# A nanobody on the helical face of an HPt domain

The surface this nanobody covers is a mostly helical face of an HPt domain-containing protein from Cellulophaga. Aromatic and aliphatic side chains lie across its middle, with charged and polar ones around the rim.

Target sequence: MEQPNLNYVNTLADGNQEFLNEFIAIIKKEFPGEVQTYSTGVNTKDHIATADIVHKLKHKFNILGLEKAYGLAVTYEDELREGNFKLDSEFKQILDKITSYLKTI

Starting nanobody: QVQLVESGGGLVQAGGSLRLSCTASGRTDDIFYMAWFRQAPGKEREFLATVFLSLSFTYYMDSVKGRFTISRDKGKNTVYLQMDSLKPEDTAVYYCTAKGYGPGKEQYWGQGTQVTVSS

This is the structural model for those sequences.
């Protein structure tokens, strides 16, 4: 199973710890609100708002090296635009994995 | 595949300003950051600034912080580098780069644009 990581960000940072620390601070600041937006969309059955936040979240999956999760999110976004929430459970597991990962860095 | 085209380089006197543009075309949904580098004759390529396209993160190296500003035009897949208070030591070829998500996870580079700062 793939694990979140900073490999892509570290390539650009090239050993610059300040760069890396600032990146980590920003993703820690943004991610919880995006998770809340996702939860609200699901709880209110707002499939368009849910698709829109999945669109934003999938790019954070890629930044964190989660290629399989990105692929799932692409599929899920399309299904959500048609009103289908079938992948919600799997998507929440990915969000939980990222939440846990961000606590370790 | 992504193509990057830089423009806006030229000759400017010390203390002056230039605005560089970098336009991305192709599979632009695959880009997660864009950045500016420069390379002066006989020197290694130097990272200057970056903007991430899917989170509110920008970063500047100390050598340009406060003088250069990176920004993006959300609707046109264009990133800018506003360069103020230019010095002769800013003379270099300036390159735009982007990192993609797609197959291969490739780093894309433009051809560069020359900036020459005279005294």
């Amino acid at each position: 199973m793939e694990q979140p990581n900073l490999n892509y960000v570290n390539t650009l940072a090239d050993g610059n710890q300040e760069f890396l620390n600032e990146f980590i601070a920003i993703i820690k600041k943004e991610f919880p609100g995006e998770v809340q937006t996702y939860s609200t969309g699901v709880n209110t059955k707002d499939h368009i708002a849910t698709a829109d936040i999945v669109h934003k979240l999938k790019h954070k999956f890629n930044i964190l090296g989660l290629e399989k999760a990105y692929g799932l999110a692409v599929t899920y976004e399309d299904e959500l635009r048609e009103g289908n929430f079938k992948l919600d459970s799997e998507f929440k597991q990915i969000l939980d994995k990222i939440t846990s990962y961000l606590k370790t860095i | 595949q992504v193509q990057l085209v830089e423009s806006g380089g030229g000759l400017v006197q010390a203390g002056g300003s230039l605005r560089l543009s970098c336009t991305a075309s192709g599979r632009t949904d695959d880009i997660f950051y864009m950045a500016w580098f420069r390379q002066a004759p006989g020197k290694e390529r130097e990272f200057l600034a970056t903007v991430f396209l899917s989170l509110s993160f920008t970063y500047y190296m100390d050598s340009v912080k406060g003088r250069f500003t990176i920004s993006r035009d959300k609707g046109k897949n264009t990133v800018y580098l506003q360069m103020d208070s230019l010095k002769p030591e800013d003379t270099a070829v300036y390159y735009c780069t982007a990192k993609g998500y797609g197959p291969g996870k490739e780093q894309y580079w433009g051809q560069g644009t020359q900036v020459t700062v005279s005294s």

Residues are numbered sequentially along each chain, without an antibody numbering scheme. The structures and binding effects described here may be plausible, but all are computed predictions and none has been measured. Each variant is built on the running best and compared with it, and its swaps carry forward only if it ranks better.

## Binder position 57 and the patch around target Phe19

Phe57→Tyr ranks worse than the starting design. This CDR2 phenylalanine lies against target Phe19, Glu22, Phe23 and Ile26. Tyrosine keeps all four partners and adds a hydrogen bond to Glu22, but neighboring binder residues trade contacts, with Thr50 leaving target Phe19 and Phe52 leaving target Leu12. The new bond may not repay the cost of fitting a hydroxyl here.

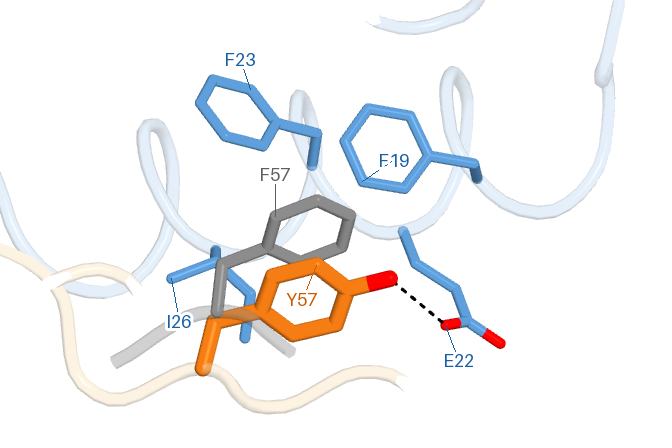
Phe57→Tyr beside target Phe19, Glu22, Phe23 and Ile26, with the old side chain gray, the new one orange and target residues blue. In every panel, a dashed line is a polar contact in that particular model; some don't hold up in repeat predictions, and the text doesn't count them.

With Phe57→Glu + Tyr59→His, the design ranks far worse. Binder Tyr59, also in CDR2, normally hydrogen-bonds to target Asn16 and rests on Glu18, Phe19 and Glu22. The variant has no reliable modelled pose, so its contacts cannot be read. A carboxylate on an oily patch beside target Glu22 looks unfavorable, but either swap could be responsible.

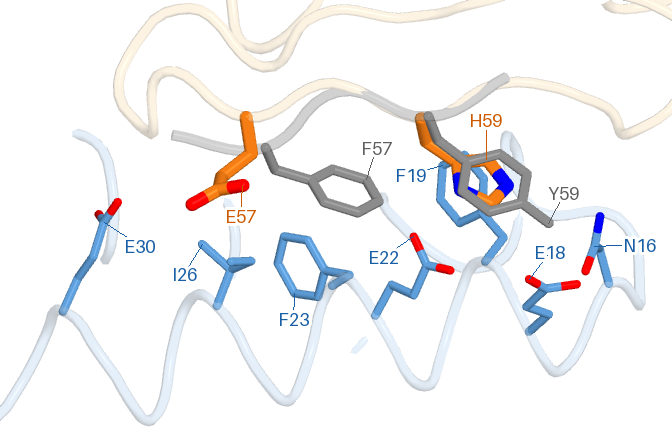
Phe57→Glu + Tyr59→His laid onto the earlier pose, near target Asn16, Phe19, Glu22 and Phe23.

Phe57→Met ranks worse. Methionine still touches target Phe19, Glu22 and Phe23, but no longer reaches Ile26. Being hydrophobic is apparently not enough: a flexible chain probably covers this patch less well than a flat ring.

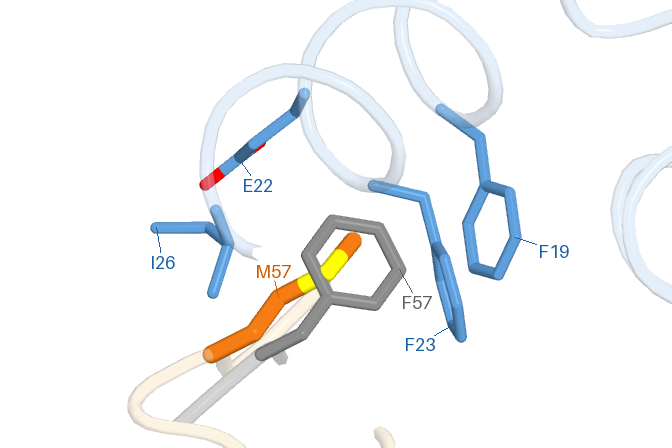
Phe57→Met with target Phe19, Glu22, Phe23 and Ile26.

## The binder's tyrosines near target Leu12 and Asn16

In CDR1, Tyr33→Met also ranks worse. Both side chains contact target Leu12. Elsewhere, binder Phe52 loses target Phe19 while binder Tyr101 gains target Tyr70, a trade that does not clearly explain the result.

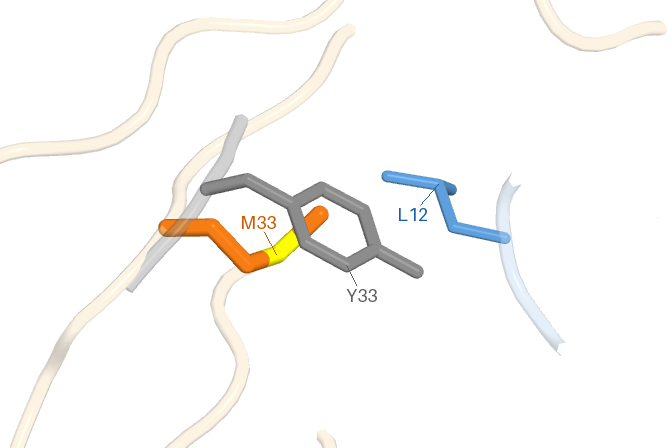
Tyr33→Met next to target Leu12.

Tyr59→Ser leaves the design ranking far worse. Serine retains only the contact with target Phe19, giving up the hydrogen bond to Asn16 and the packing on Glu18 and Glu22. The salt bridge from binder Lys105 to target Glu67 disappears too. Tyrosine supplies a broad ring and a hydroxyl at its far end, and serine seems too short to do either job.

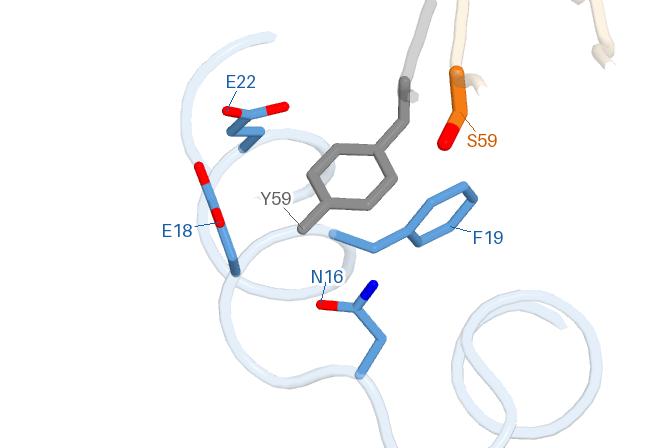
Tyr59→Ser with target Asn16, Glu18, Phe19 and Glu22.

The pair Tyr33→Lys + Tyr59→Val ranks worse. Lysine lets go of target Leu12 and finds no stable partner, while valine, like serine, touches only target Phe19. Both swaps remove an aromatic ring from the interface, so their costs cannot be separated. The starting design remains the running best.

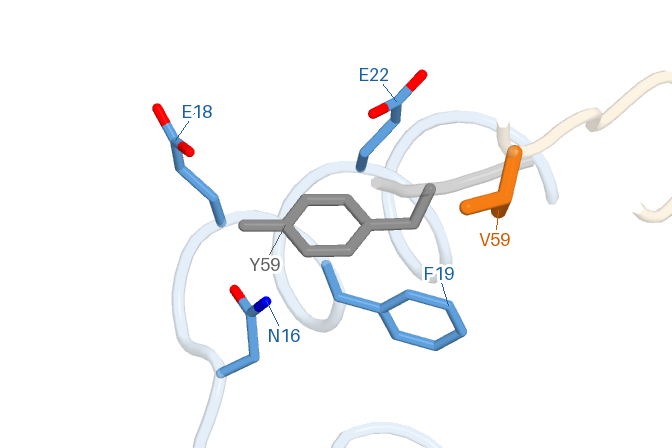
Tyr59→Val with target Asn16, Glu18, Phe19 and Glu22.

## CDR3 beside target Tyr8 and Glu67

Lys105→Leu ranks better and becomes the running best. The lysine lies against target Tyr8 and forms a salt bridge with Glu67, whereas leucine keeps only the Tyr8 contact. No new contact accounts for the gain. One possibility is that a nonpolar side chain suits the aromatic neighbor, while a salt bridge competing with water is worth little.

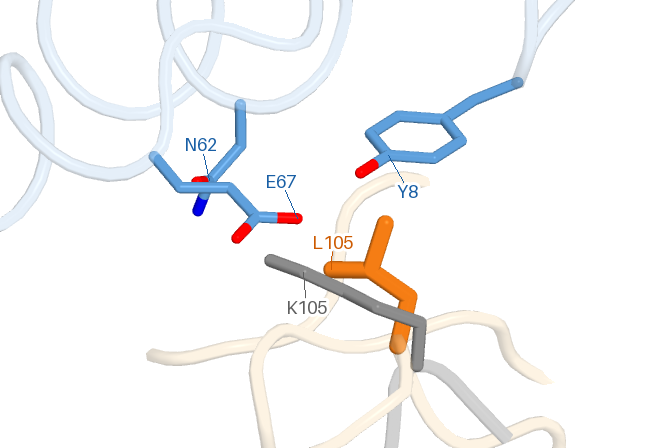
Lys105→Leu near target Tyr8, Asn62 and Glu67.

Pro103→Phe ranks far worse than this new running best. Neither the proline nor the phenylalanine holds a stable contact with the target. Meanwhile, binder Phe47 comes away from target Leu12 and Phe19, and binder Thr50 from Leu12. In this setting the ring finds nothing to cover, and replacing a rigid proline may unsettle the loop.

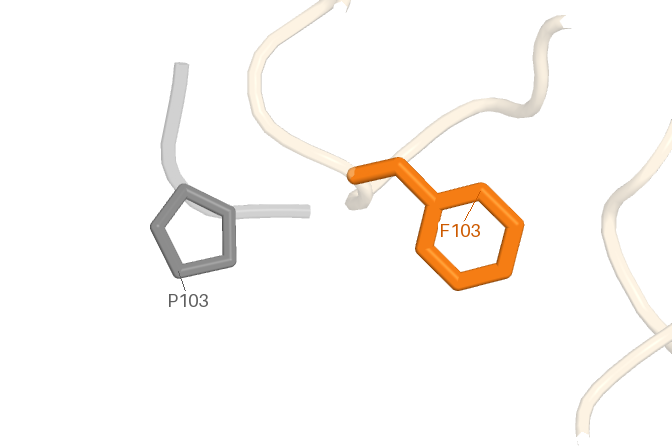
Pro103→Phe with the old binder laid onto the new pose, where no target residue is close enough to be drawn.

Ser54→Glu + Pro103→Phe ranks worse. In CDR2, Ser54 touches target His59 and makes a backbone hydrogen bond to Lys60. Glutamate keeps the first contact, drops the second and forms no salt bridge. Binder Phe103 now reaches target Gly65 and Glu67, which may explain the milder setback, but binder Phe47 and Thr50 again lose target Leu12.

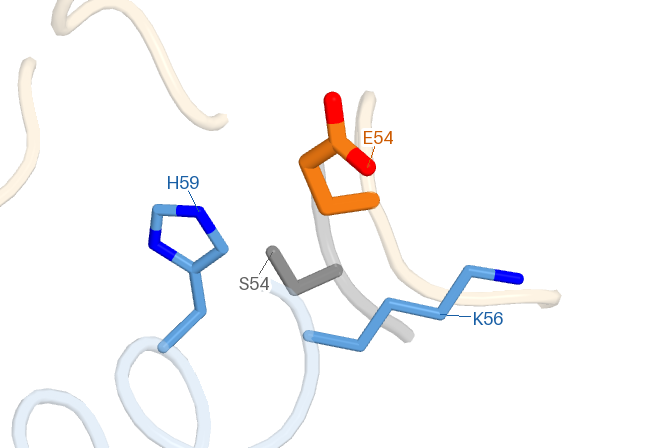
Ser54→Glu beside target Lys56 and His59.

## CDR2 and CDR1 around target Phe23 and Ile63

For Ser54→Asp + Leu55→Arg, the ranking is worse. Binder Leu55 normally nestles against target Phe23, Ile26 and Ile27. Arginine abandons them for a salt bridge with target Glu30, which also brings it near the positive charge of Lys60. The aspartate has no lasting contact, and the binder shifts its pose. Lost hydrophobic packing is a plausible cause, though this variant does not isolate it.

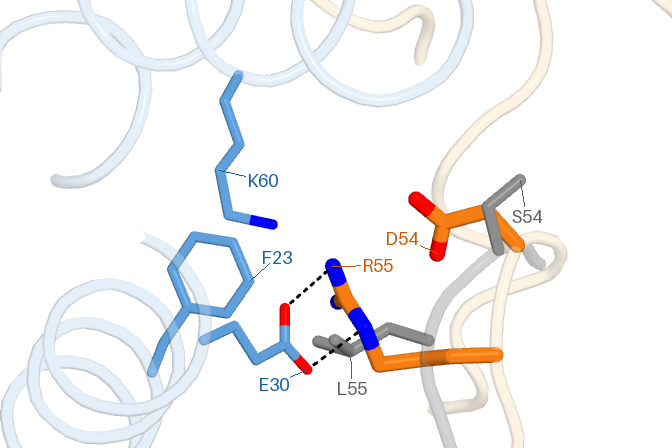
Ser54→Asp + Leu55→Arg near target Phe23, Glu30 and Lys60, with the old binder laid onto the new pose.

Phe32→Leu ranks about the same and is not kept. In the running best, this CDR1 ring touches target Tyr8, Asn62 and Ile63. Leucine holds the latter two, and binder Tyr59 loses its hold on target Asn16. Position 32 appears to tolerate a smaller hydrophobic side chain.

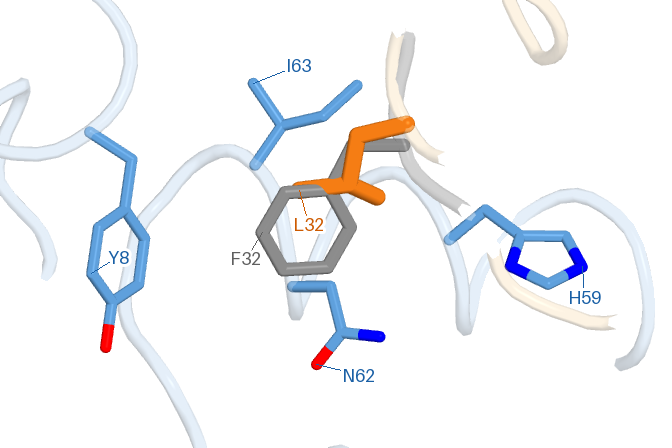
Phe32→Leu with target Tyr8, His59, Asn62 and Ile63.

Phe32→Leu + Leu55→Ile ranks better, and both swaps enter the running best. Here Leu32 keeps all three of the phenylalanine's partners. Ile55 retains target Phe23, Ile26 and Ile27 and adds Ile63, while binder Tyr101 gains a hydrogen bond to the backbone of target Glu67. Since Phe32→Leu alone makes little difference, the gain points to isoleucine, at least in the company of Leu32. Its branching near the backbone may fit this hydrophobic cluster more closely.

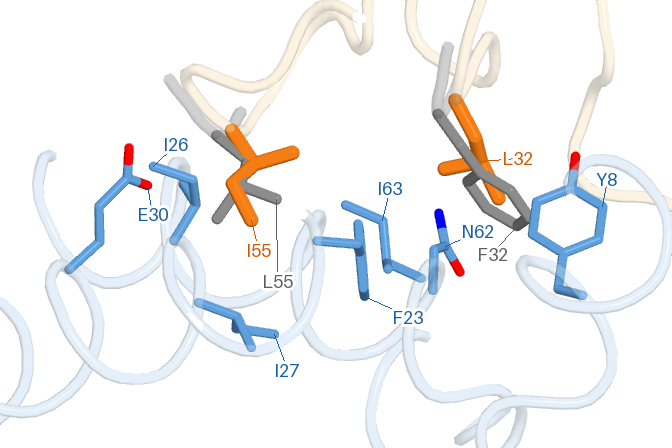
Phe32→Leu + Leu55→Ile among target Tyr8, Phe23, Ile26, Ile27 and Ile63.

On its own, Ser54→Asp ranks worse. Aspartate hydrogen-bonds to target His59, but the backbone bond to Lys60 is lost and the pose moves, taking binder Leu32 off target Tyr8 and Asn62. Both variants carrying Asp54 shift, which suggests that a carboxylate so near the backbone is hard to accommodate.

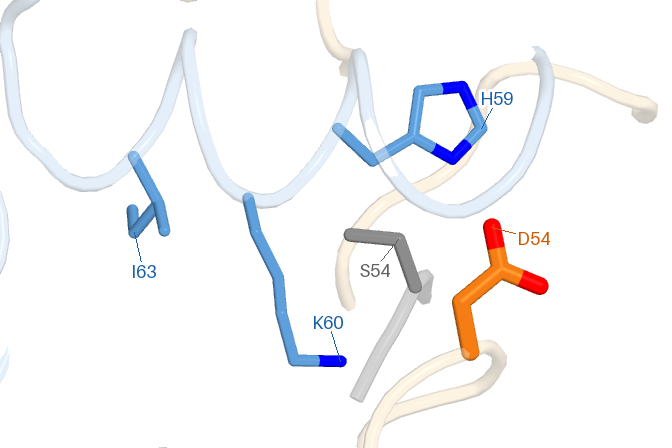
Ser54→Asp with target His59, Lys60 and Ile63.

## The rim from target His55 to Tyr70

Ser54→Glu + Tyr101→Ala ranks better and takes over as the running best. Glutamate, one carbon longer than aspartate, now lies along target His55, Lys56 and His59 and forms a salt bridge with Lys56. In CDR3, alanine gives up the tyrosine's contacts with target Asn62 and Glu67, keeping only Tyr70. Removing that bulky ring may let the binder settle where Glu54 can reach the lysine. Neither swap is tested alone, and Glu54 made no such bridge earlier, so the credit belongs to the pair.

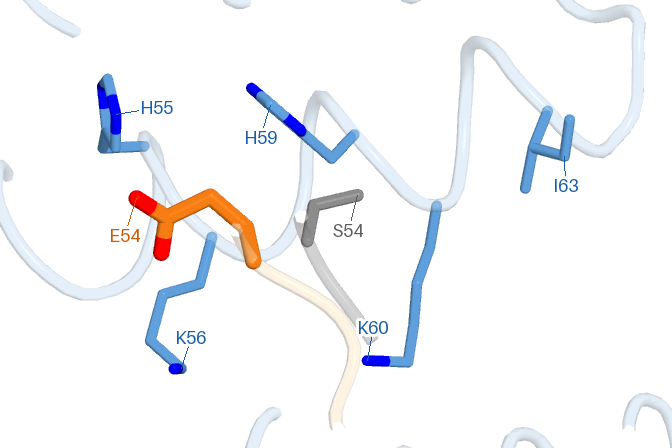
Ser54→Glu with target His55, Lys56, His59 and Lys60.

Ile31→Met + Gly102→Phe leaves the ranking essentially unchanged, so neither swap is kept. Either residue at CDR1 position 31 only grazes target His59. Binder Phe102 preserves the glycine's backbone hydrogen bond to target Asn62 and spreads over Asn62, Gly65, Leu66, Glu67 and Tyr70. However, binder Glu54 loses target His55 and Lys56, salt bridge included, so the gains and losses may cancel.

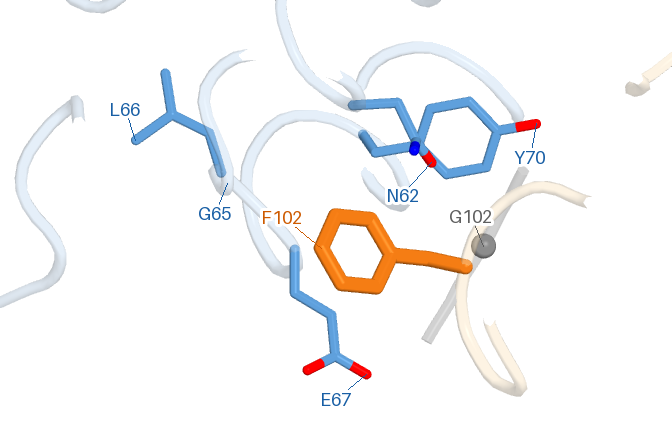
Gly102→Phe against target Asn62, Gly65, Leu66, Glu67 and Tyr70.

Pro103→Phe, made on the present running best, ranks better and is carried forward. Where proline just brushes target Glu67, the ring covers Asn62, Gly65, Leu66, Glu67 and Tyr70, and the salt bridge from binder Glu54 survives. Binder Asp30 also gains a hydrogen bond to target His59, and binder Lys65 a salt bridge with target Glu18.

Why does the same swap rank far worse earlier? At that stage binder Tyr101 is still present, and it contacts much of this same surface. Alanine probably frees the space for Phe103, although other intervening swaps may contribute. The value of a swap depends on the design that receives it.

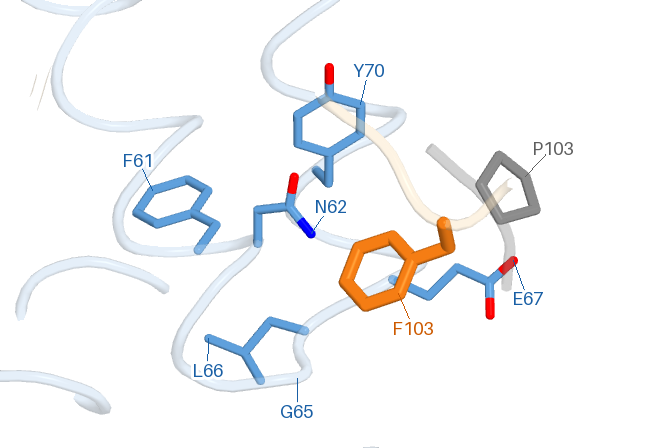
Pro103→Phe against target Asn62, Gly65, Leu66, Glu67 and Tyr70.

## Back to the patch around target Phe19

Phe57→His ranks far worse. No dependable pose emerges to show what replaces the packing on target Phe19, Glu22, Phe23 and Ile26. Histidine is aromatic but smaller and more polar than phenylalanine. Together with the other replacements here, it suggests a preference for a wholly nonpolar ring.

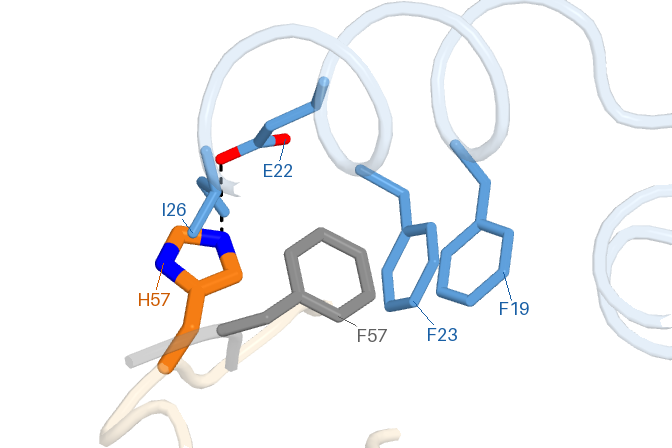
Phe57→His with target Phe19, Glu22, Phe23 and Ile26.

## The whole interface

The best design overall carries Phe32→Leu + Ser54→Glu + Leu55→Ile + Tyr101→Ala + Pro103→Phe + Lys105→Leu. It ranks far better than the start, and its interface is predicted with confidence.

Final nanobody: QVQLVESGGGLVQAGGSLRLSCTASGRTDDILYMAWFRQAPGKEREFLATVFLEISFTYYMDSVKGRFTISRDKGKNTVYLQMDSLKPEDTAVYYCTAKGAGFGLEQYWGQGTQVTVSS

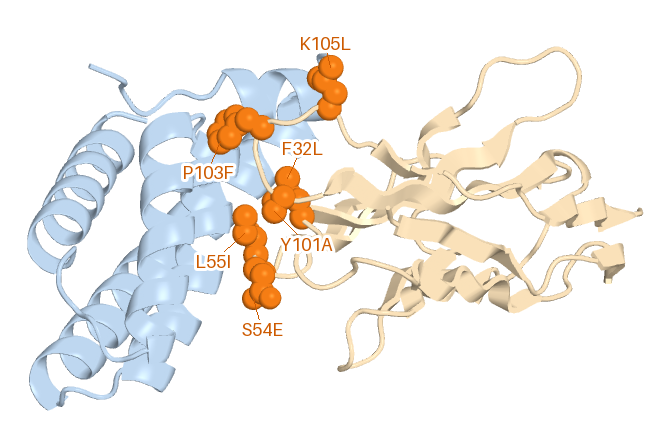
The final complex, with the target pale blue, the binder pale orange and side chains that differ from the start as orange spheres.

At the center of this surface, the predictions favor nonpolar side chains. Binder Phe57 covers the patch around target Phe19 and Phe23, Ile55 spans target Phe23 and Ile63, and Leu32 meets target Tyr8 and Ile63. Binder Tyr33 and Phe52 lie on target Leu12, while Tyr59 combines ring packing with a hydrogen bond to target Asn16.

At the rim, they favor polar groups that reach their partners: binder Glu54 to target Lys56, Ser56 to target Glu30, and Asp30 to target Lys58, His59 and Tyr70. In CDR3, they favor leucine over lysine at 105, and a phenylalanine at 103 on the target's Gly65–Leu66 loop when position 101 is small.

The predictions disfavor polar or flexible replacements at binder position 57, small side chains at 59, the loss of the ring at 33 and aspartate at 54. They also caution against a charge at 55, and against adding Phe103 while Tyr101 remains.